The target is an ABM domain-containing protein from Aureimonas.

Target sequence: MLHLIASLRIKPGTGAKVVAAATPCILATRREEGCLRYEMFIDPMDETNVVFVEEWENRELLGRHIETPHVAAWHAAGKPYILSEKVEVIYPERTELLSS

Starting antibody Fv, with heavy (H:) and light (L:) chains each numbered sequentially: VH: EVQLAESGGGLVQPGGSLRLSCAASGFKVSDYAMHWVRQVTGNGLEWVSTIKVGGKTYYSDSVKGRFTVSRENAKNALFLQINGLRAGDTAVYYCARLELIGFLLKELWGRGTLVTVSS VL: DIQMTQSPSSLSASLGDRVTITCRASQTVDYFLNWYQQKPGKAPKLLIYGADYKAIGVPSRFSGSGSGTDFTLTISSLQPEDFATYYCQQFYLTSPLTFGQGTRLEIK

Backbone model:
């Protein structure tokens, strides 16, 4: 199991366009094998700060996801609004659940 | 360090066969789409074959039916079986990993292995 | 297969010149277009990905533009180390990956 955090900086005022561009990818990704979590968030204190929080069963299934048409479509549709991106893949040593 | 290293090239007669290997270090080949690309001396780059994460394979028309791409997870290696070799198959053969993560492309190339087909 | 056509196939230019190389796809590849630099005896090196993003460590004099079928690589002020062959390459949705035939850039 792994986590992925994609941190995006978007053009000011384009949040709705980014949401529209990403929505088909989000919906399709949630139906993929191995997708345990796939959520997009916008920082309420900074509209240019957008984060995807993902969880995948393993690296191979993340690899299959990267190859899908809906990921390619998201990149094509979102590209005009994305200023920068950082993607981190995190393999936790351990996870403690303090509350549920 | 993430690296690719090709081997198995050499001199072969027309109609002969070779098995090219690409050893990977620093990552699992099963986690990525992997590619073979060749370059004839004095000519441009030509895509040869792809094996996708799920194992589906693709070939250029020029090699279809003669070449077979595979990988062996226990060896963490990519292979290209090249059969029915012709003079036009003489080239440096590269293995490559090309991955688009978000909007960032990450590339990795080996140094290449030379295949020479001579009569 | 998507065909990639580069223009020109070779060119000579002086140090400090602005150089433009074009690439045309036989059908749309959206933004899925890379540019590579290759020096003799070396593997290709990625310069530009996604039509206009610079790869890590690529000098600011390199830039890419275009979308759909028509793409351009620009070197704003040619330097001696820019002597090389340049390739465009598409990686649109489906295999195969295809390369342009290359543009050989000669300095002086």
């Amino acid at each position: 199991m792994l986590h992925l955090i994609a941190s995006l900086r978007i053009k000011p005022g384009t949040g709705a366009k980014v949401v529209a561009a990403a929505t088909p990818c989000i919906l399709a990704t949630r139906r993929e094998e191995g997708c345990l979590r796939y959520e997009m968030f916008i920082d309420p204190m900074d509209e240019t700060n957008v984060v995807f929080v993902e969880e995948w069963e393993n690296r191979e299934l993340l690899g299959r996801h990267i190859e899908t048409p809906h990921v390619a479509a998201w990149h094509a549709a979102g590209k005009p609004y994305i200023l920068s991106e950082k993607v981190e893949v995190i393999y936790p040593e351990r996870t403690e659940l303090l509350s549920s | 360090e993430v690296q690719l290293a090709e081997s198995g090239g050499g001199l072969v007669q027309p109609g002969g066969s070779l098995r090219l290997s690409c050893a990977a270090s620093g990552f699992k080949v099963s986690d990525y789409a992997m590619h073979w690309v060749r370059q004839v001396t004095g000519n441009g780059l030509e895509w040869v074959s792809t094996i996708k994460v799920g194992g589906k394979t693709y070939y250029s028309d020029s090699v279809k039916g003669r070449f077979t791409v595979s990988r062996e997870n226990a060896k963490n290696a990519l292979f290209l079986q090249i059969n029915g070799l012709r003079a036009g198959d003489t080239a440096v053969y590269y293995c490559a990993r090309l991955e688009l993560i978000g909007f960032l492309l990450k590339e990795l190339w080996g140094r290449g292995t030379l295949v020479t087909v001579s009569s | 297969d998507i065909q990639m056509t580069q223009s020109p196939s070779s060119l000579s230019a002086s140090l400090g010149d602005r150089v433009t190389i074009t690439c045309r796809a036989s059908q749309t590849v959206d933004y899925f277009l890379n540019w590579y630099q290759q020096k003799p005896g070396k593997a290709p090196k990625l310069l530009i990905y996604g039509a206009d993003y610079k790869a890590i460590g690529v000098p600011s004099r390199f830039s890419g533009s275009g979308s759909g079928t028509d793409f351009t690589l620009t070197i704003s002020s040619l330097q001696p180390e820019d002597f090389a062959t340049y390739y465009c390459q598409q990686f649109y949705l489906t295999s195969p990956l295809t390369f342009g035939q290359g543009t050989r850039l000669e300095i002086k």

Every structure and binding effect described here is a computed prediction, and none has been measured.

Problem 1. In the starting design, our first baseline, H:V53 rests against target E60, G63, R64 and E67, with a backbone hydrogen bond to E67. The backbone of L:G50 bonds to target K79. What does H:V53→W + L:G50→R do?

Solution. Predicted affinity falls sharply, and the baseline stays. H:W53 touches target R59, E60 and G63 but loses R64 and E67, while L:R50 keeps its bond and reaches target H75. Tryptophan may be too bulky for valine's place on this helix, though either mutation could be responsible.

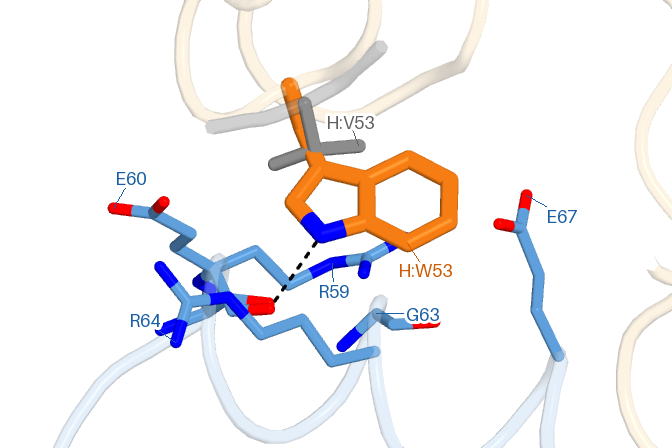
H:V53→W by target R59, E60, G63, R64 and E67, with the old binder laid onto the new pose, the old side chain gray, the new one orange and target residues blue. These views use one predicted model apiece and draw its polar contacts as dashes; the text follows the consensus of the predictions, so the two can differ.

Problem 2. H:D31 touches target R59 and hydrogen-bonds to the E60 backbone, H:Y32 bonds to R59, and L:D52 forms a salt bridge with target K79. How does H:D31→E + H:Y32→Q + L:D52→Y fare?

Solution. It scores far below the baseline and is discarded. No reliable pose emerges, so the new contacts are unknown. Giving up both a salt bridge and an aromatic contact is a plausible cause.

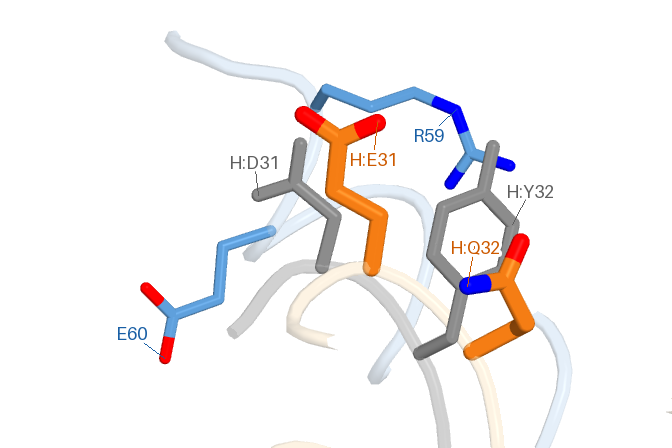
H:D31→E + H:Y32→Q with target R59 and E60.

Problem 3. Target K79 bonds to the L:G50 backbone and lies against L:Y53. What follows from L:G50→N + L:Y53→H?

Solution. The pair is predicted to be harmful and is dropped. L:N50 preserves the backbone bond, but L:H53 only grazes K79. The smaller ring may cover lysine's long side chain less well, although a cost from replacing glycine cannot be excluded.

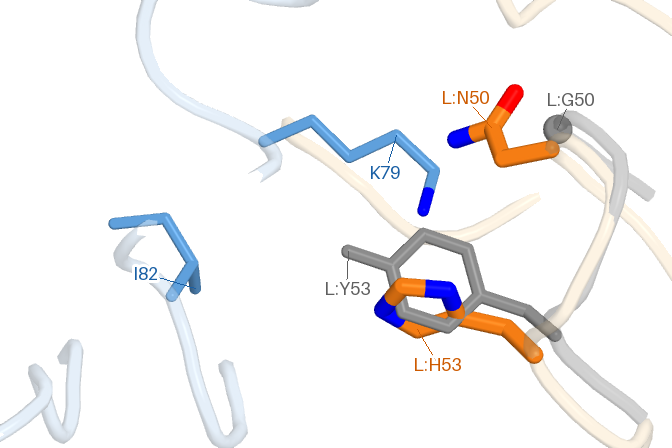
L:G50→N + L:Y53→H with target K79 and I82.

Problem 4. H:D31 meets target R59 and E60, the H:G102 backbone bonds to target H75, and L:F32 lies against target A72 and H75. What is the effect of H:D31→E + H:G102→R + L:F32→W?

Solution. Predicted affinity falls, so none is kept. H:R102 gains salt bridges to target E54 and E85, a hydrogen bond to Y38 and contact with A6. L:W32 keeps the same partners, but H:E31 loses the bond to E60, and H:E99 loses target I66. The new bridges may not repay these losses and the cost of taking charges out of water.

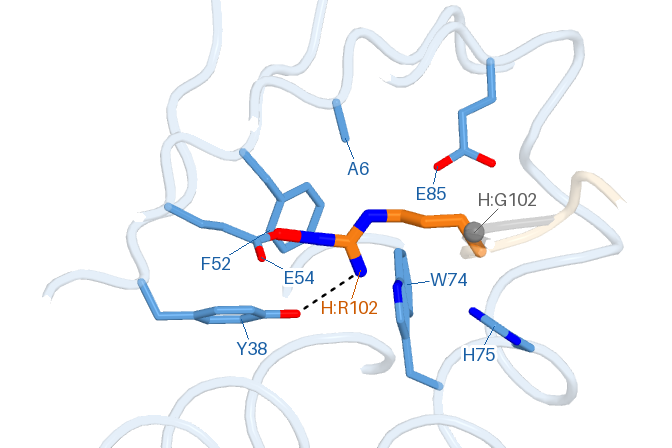
H:G102→R among target A6, Y38, E54, H75 and E85.

Problem 5. In CDR-H3, the third heavy-chain binding loop, H:L100 only brushes target I66 and H75, while H:I101 sits against I66 and V87. How does H:L100→Y + H:I101→L compare?

Solution. This trial scores above the baseline and replaces it. H:Y100 now leans on target H75, and H:L101 keeps V87. An aromatic ring and a differently branched nonpolar side chain may fit this surface more closely, but their contributions cannot be separated.

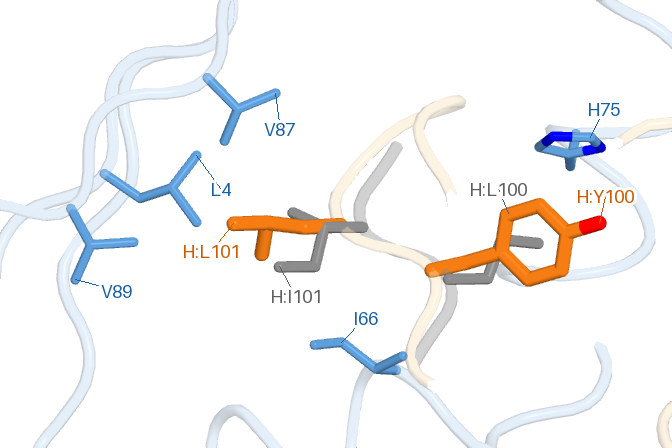
H:L100→Y + H:I101→L with target L4, I66, H75, V87 and V89.

Problem 6. L:V29 has no lasting target contact, L:D30 touches target A76, and L:L93 touches target A72. What happens with L:V29→I + L:D30→Y + L:L93→G?

Solution. The combination is predicted to be harmful and is set aside. L:I29 adds no contact, L:Y30 still meets A76, and L:G93 loses hold of the target. H:F103 also loses target W74. Removing leucine's nonpolar surface is one likely cost.

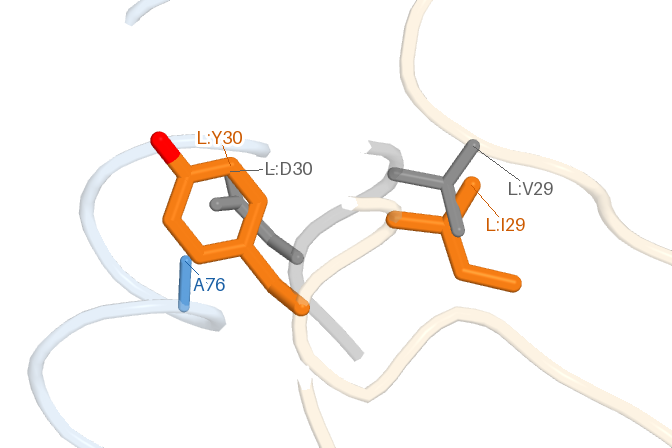
L:V29→I + L:D30→Y with target A76.

Problem 7. H:G54 in CDR-H2 just reaches target R64, and H:L104 in CDR-H3 just reaches target E85. What does H:G54→T + H:L104→I do?

Solution. Predicted affinity is about unchanged, and the baseline stays. H:T54 settles against R64 and H:I104 against E85. These closer contacts with flexible, charged side chains apparently add little by themselves.

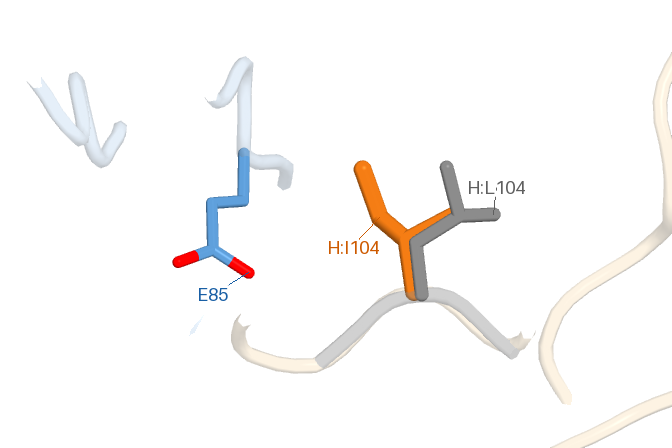
H:L104→I beside target E85.

Problem 8. H:D31 touches target R59 and bonds to the backbone of E60, close to that residue's negative charge. H:G102 skims target H75, E85 and V87. How does H:D31→F + H:G102→A fare?

Solution. It scores below the baseline and is not kept. H:A102 touches E85 and makes a backbone bond to H75. H:F31 meets R59 and E60 without the hydrogen bond, and H:Y32 no longer rests on R59. A bulky ring here may disturb more than the relief of charge repulsion is worth.

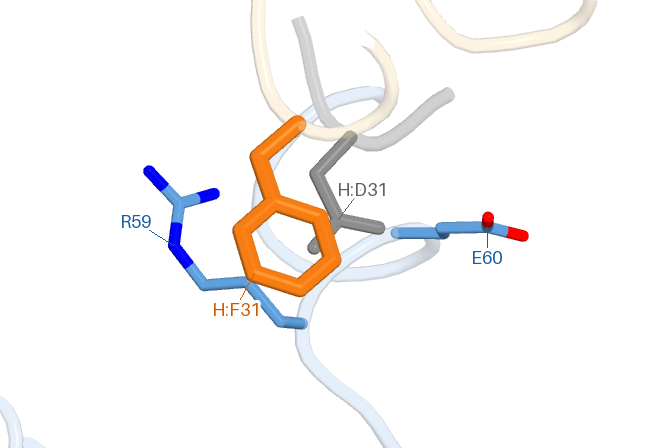
H:D31→F beside target R59 and E60.

Problem 9. H:G54 and H:L104 lightly touch target R64 and E85 respectively, and H:K106 has no stable target contact. What comes of H:G54→T + H:L104→I + H:K106→R?

Solution. Predicted affinity rises, and all three mutations enter the baseline. H:T54 meets R64, H:I104 now meets target V87, and L:L93 gains target E67 and T68. Comparison with trial 7 points to H:K106→R as the difference, at least alongside the other two. Its own contacts do not explain this, since it merely sits near the like charge of target R59. An indirect effect on loop shape is possible.

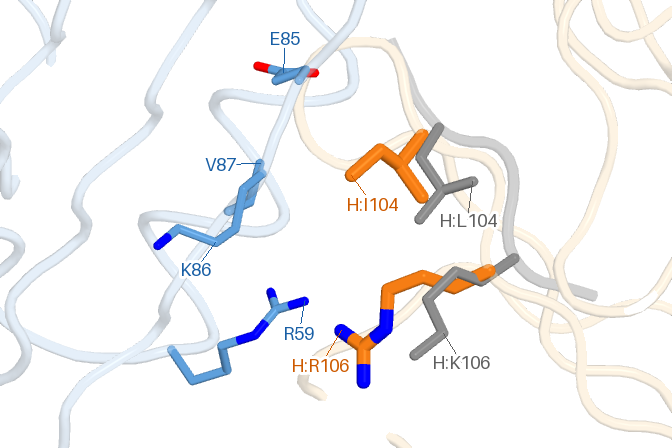
H:L104→I + H:K106→R with target R59, E85, K86 and V87.

Problem 10. H:Y100 now only grazes target I66 and H75. H:F103 nestles among target W74, H75, G78, K79, I82 and E85, with a backbone bond to E85, and L:D52 pairs with K79. What is the effect of H:Y100→R + H:F103→P + L:D52→A?

Solution. The set is predicted to be very harmful and is rejected. The complex cannot be modelled with confidence. Proline lacks both the aromatic ring and a backbone NH, and alanine cannot form a salt bridge, so several anchors probably go at once.

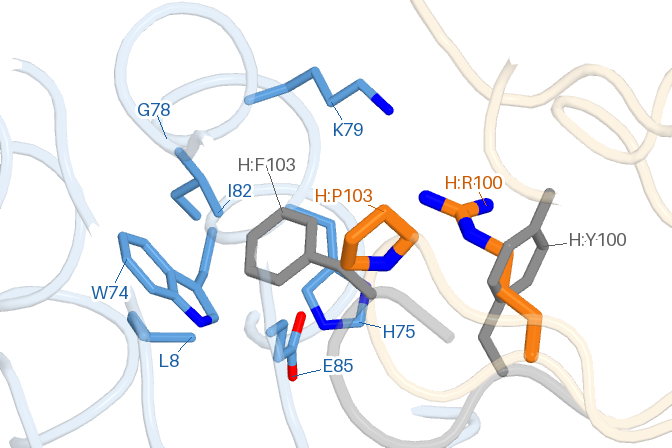
H:Y100→R + H:F103→P with target L8, W74, H75, G78, K79, I82 and E85.

Problem 11. H:E99 forms a salt bridge with target R59, and L:L93 lies across target E67, T68, P69 and A72. How does H:E99→R + L:L93→E compare?

Solution. Predicted affinity falls steeply, leaving the baseline in place. With no trustworthy pose, the reason is conjecture, but each mutation could bring like charges together: arginine near R59, and glutamate near E67.

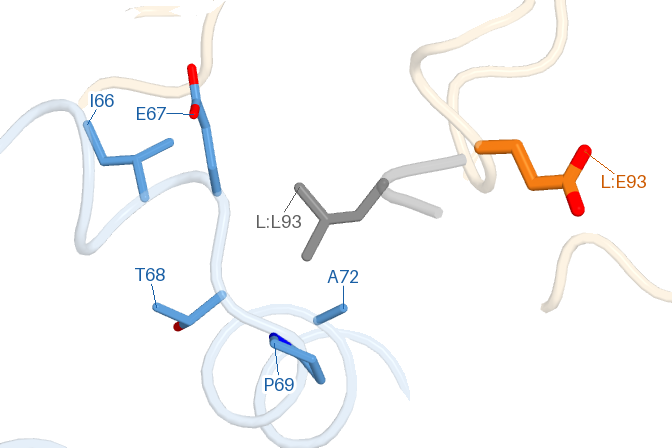
L:L93→E, laid onto the earlier design's pose, with target I66, E67, T68, P69 and A72.

Problem 12. H:D31 hydrogen-bonds to target R59 and E60, while L:Y31 rests on target K79 and P80. What follows from H:D31→L + L:Y31→W?

Solution. The variant scores below the baseline and is dropped. L:W31 trades P80 for target A76, bonding to its backbone. H:L31 keeps its neighbours but loses both hydrogen bonds. H:I104 also loses target V87, and L:L93 loses target E67 and T68. These scattered losses seem to outweigh the new bond.

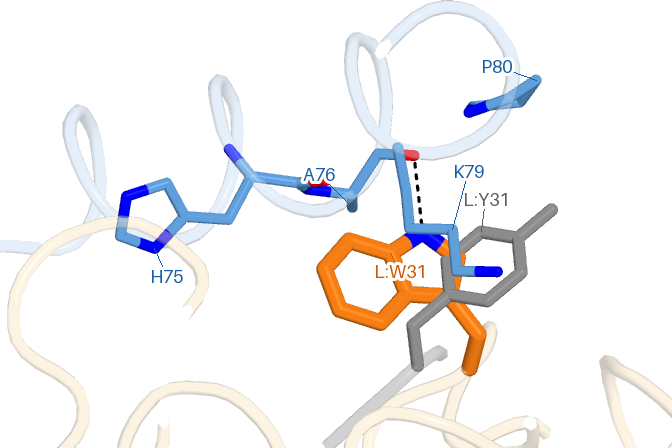
L:Y31→W with target H75, A76, K79 and P80.

Problem 13. L:F32 contacts target A72 and H75. L:Y53 lies against target K79 and bonds to the I82 backbone. What does L:F32→Y + L:Y53→F do?

Solution. The pair is predicted to be harmless, but brings no gain and is not adopted. Both rings keep their packing. L:Y32 gains a hydrogen bond to H75 as L:F53 loses the one to I82, so the effects may cancel, or both may be small.

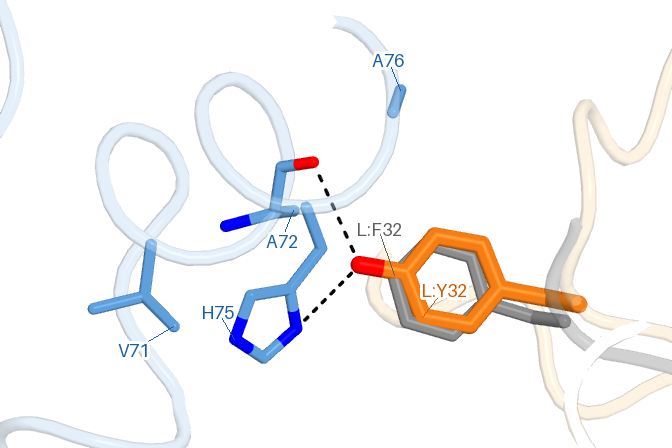
L:F32→Y with target V71, A72, H75 and A76.

Problem 14. H:D31 bonds to target R59 and E60, and H:G102 makes only glancing contact with target H75 and E85. What happens with H:D31→S + H:G102→H?

Solution. It scores about level with the baseline, which is retained. H:S31 keeps both hydrogen bonds. H:H102 reaches target A6, F52 and V87 and bonds to E54, E85 and, through its backbone, H75. Meanwhile L:F32 loses target A72 and L:L93 loses target T68. As in trial 4, the cost of burying polar groups may offset the added contacts.

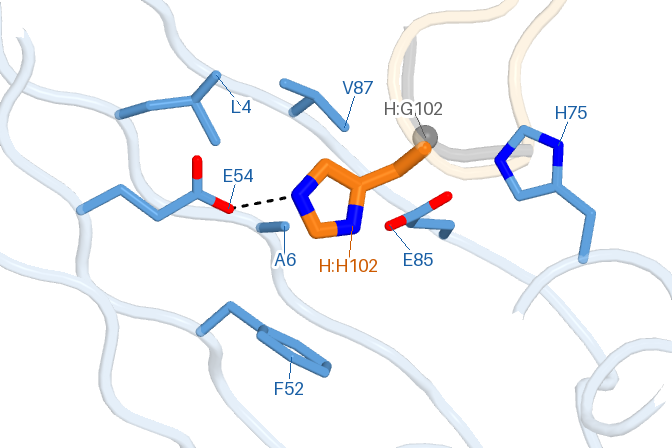
H:G102→H among target L4, A6, F52, E54, H75, E85 and V87.

Problem 15. H:D31 bonds to target R59 and E60, near the latter's charge, and L:F32 covers target A72 and H75. How does H:D31→A + L:F32→Q fare?

Solution. Predicted affinity holds roughly steady, and the baseline stands. H:A31 keeps the backbone bond to R59, and neighbouring H:S30 picks up a bond to E60. L:Q32 scarcely reaches H75. Either the ring is dispensable, or removing the repulsion near E60 makes up for its loss.

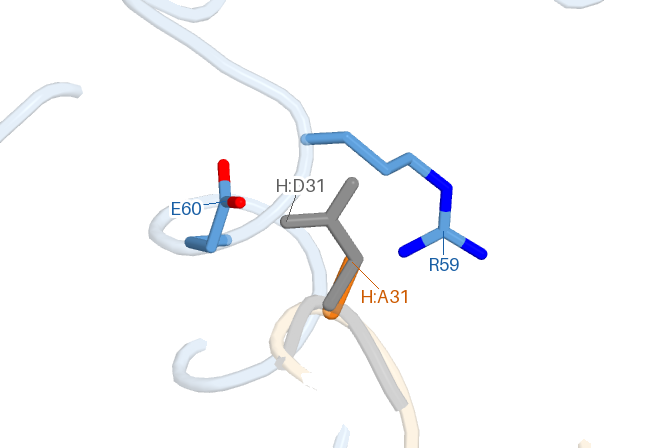
H:D31→A beside target R59 and E60.

The best design comes from trial 9 and carries H:G54→T + H:L100→Y + H:I101→L + H:L104→I + H:K106→R. Its predicted affinity is far above that of the start, and its interface is modelled with confidence.

Final sequence: VH: EVQLAESGGGLVQPGGSLRLSCAASGFKVSDYAMHWVRQVTGNGLEWVSTIKVTGKTYYSDSVKGRFTVSRENAKNALFLQINGLRAGDTAVYYCARLEYLGFILRELWGRGTLVTVSS VL: DIQMTQSPSSLSASLGDRVTITCRASQTVDYFLNWYQQKPGKAPKLLIYGADYKAIGVPSRFSGSGSGTDFTLTISSLQPEDFATYYCQQFYLTSPLTFGQGTRLEIK

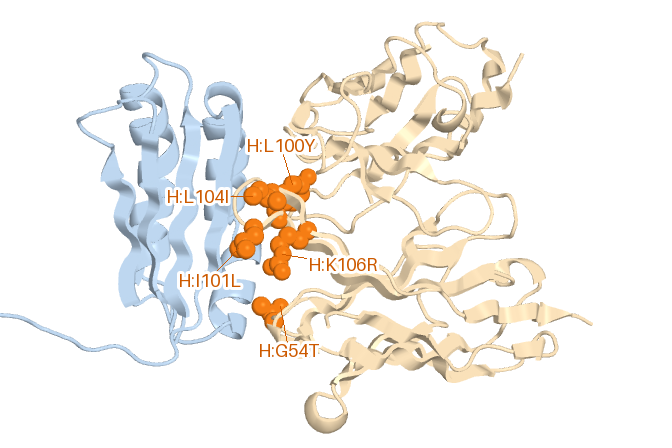
The whole final complex, with the target pale blue, the binder pale orange and side chains that differ from the start as orange spheres.

Against this target, the predictions favor a nonpolar CDR-H3 centre: an aromatic H:F103 among target W74, H75, K79 and I82, with aliphatic H:L101 on target L4, I66 and V87, and H:I104 also on V87. H:Y100 and H:L101 are favored as a pair, and H:R106 in company with H:T54 and H:I104.

Around that centre, they favor acids facing the target's bases, H:E99 at R59 and L:D52 at K79, with the rings of H:Y32 and L:Y53 alongside. Compact H:V53 suits the target helix from E60 to E67, and nonpolar L:L93 suits the stretch from E67 to A72. These preferences are inferred from mutations made in groups.

The predictions argue against reversing the charge at H:99, removing the acid at L:52, placing proline at H:103 or stripping the leucine from L:93. They also favor a small residue at H:31, where aspartate, serine and alanine are tolerated and every larger replacement belongs to a variant that scores lower. Filling the space beside H:G102 adds contacts, but no variant that does so raises predicted affinity.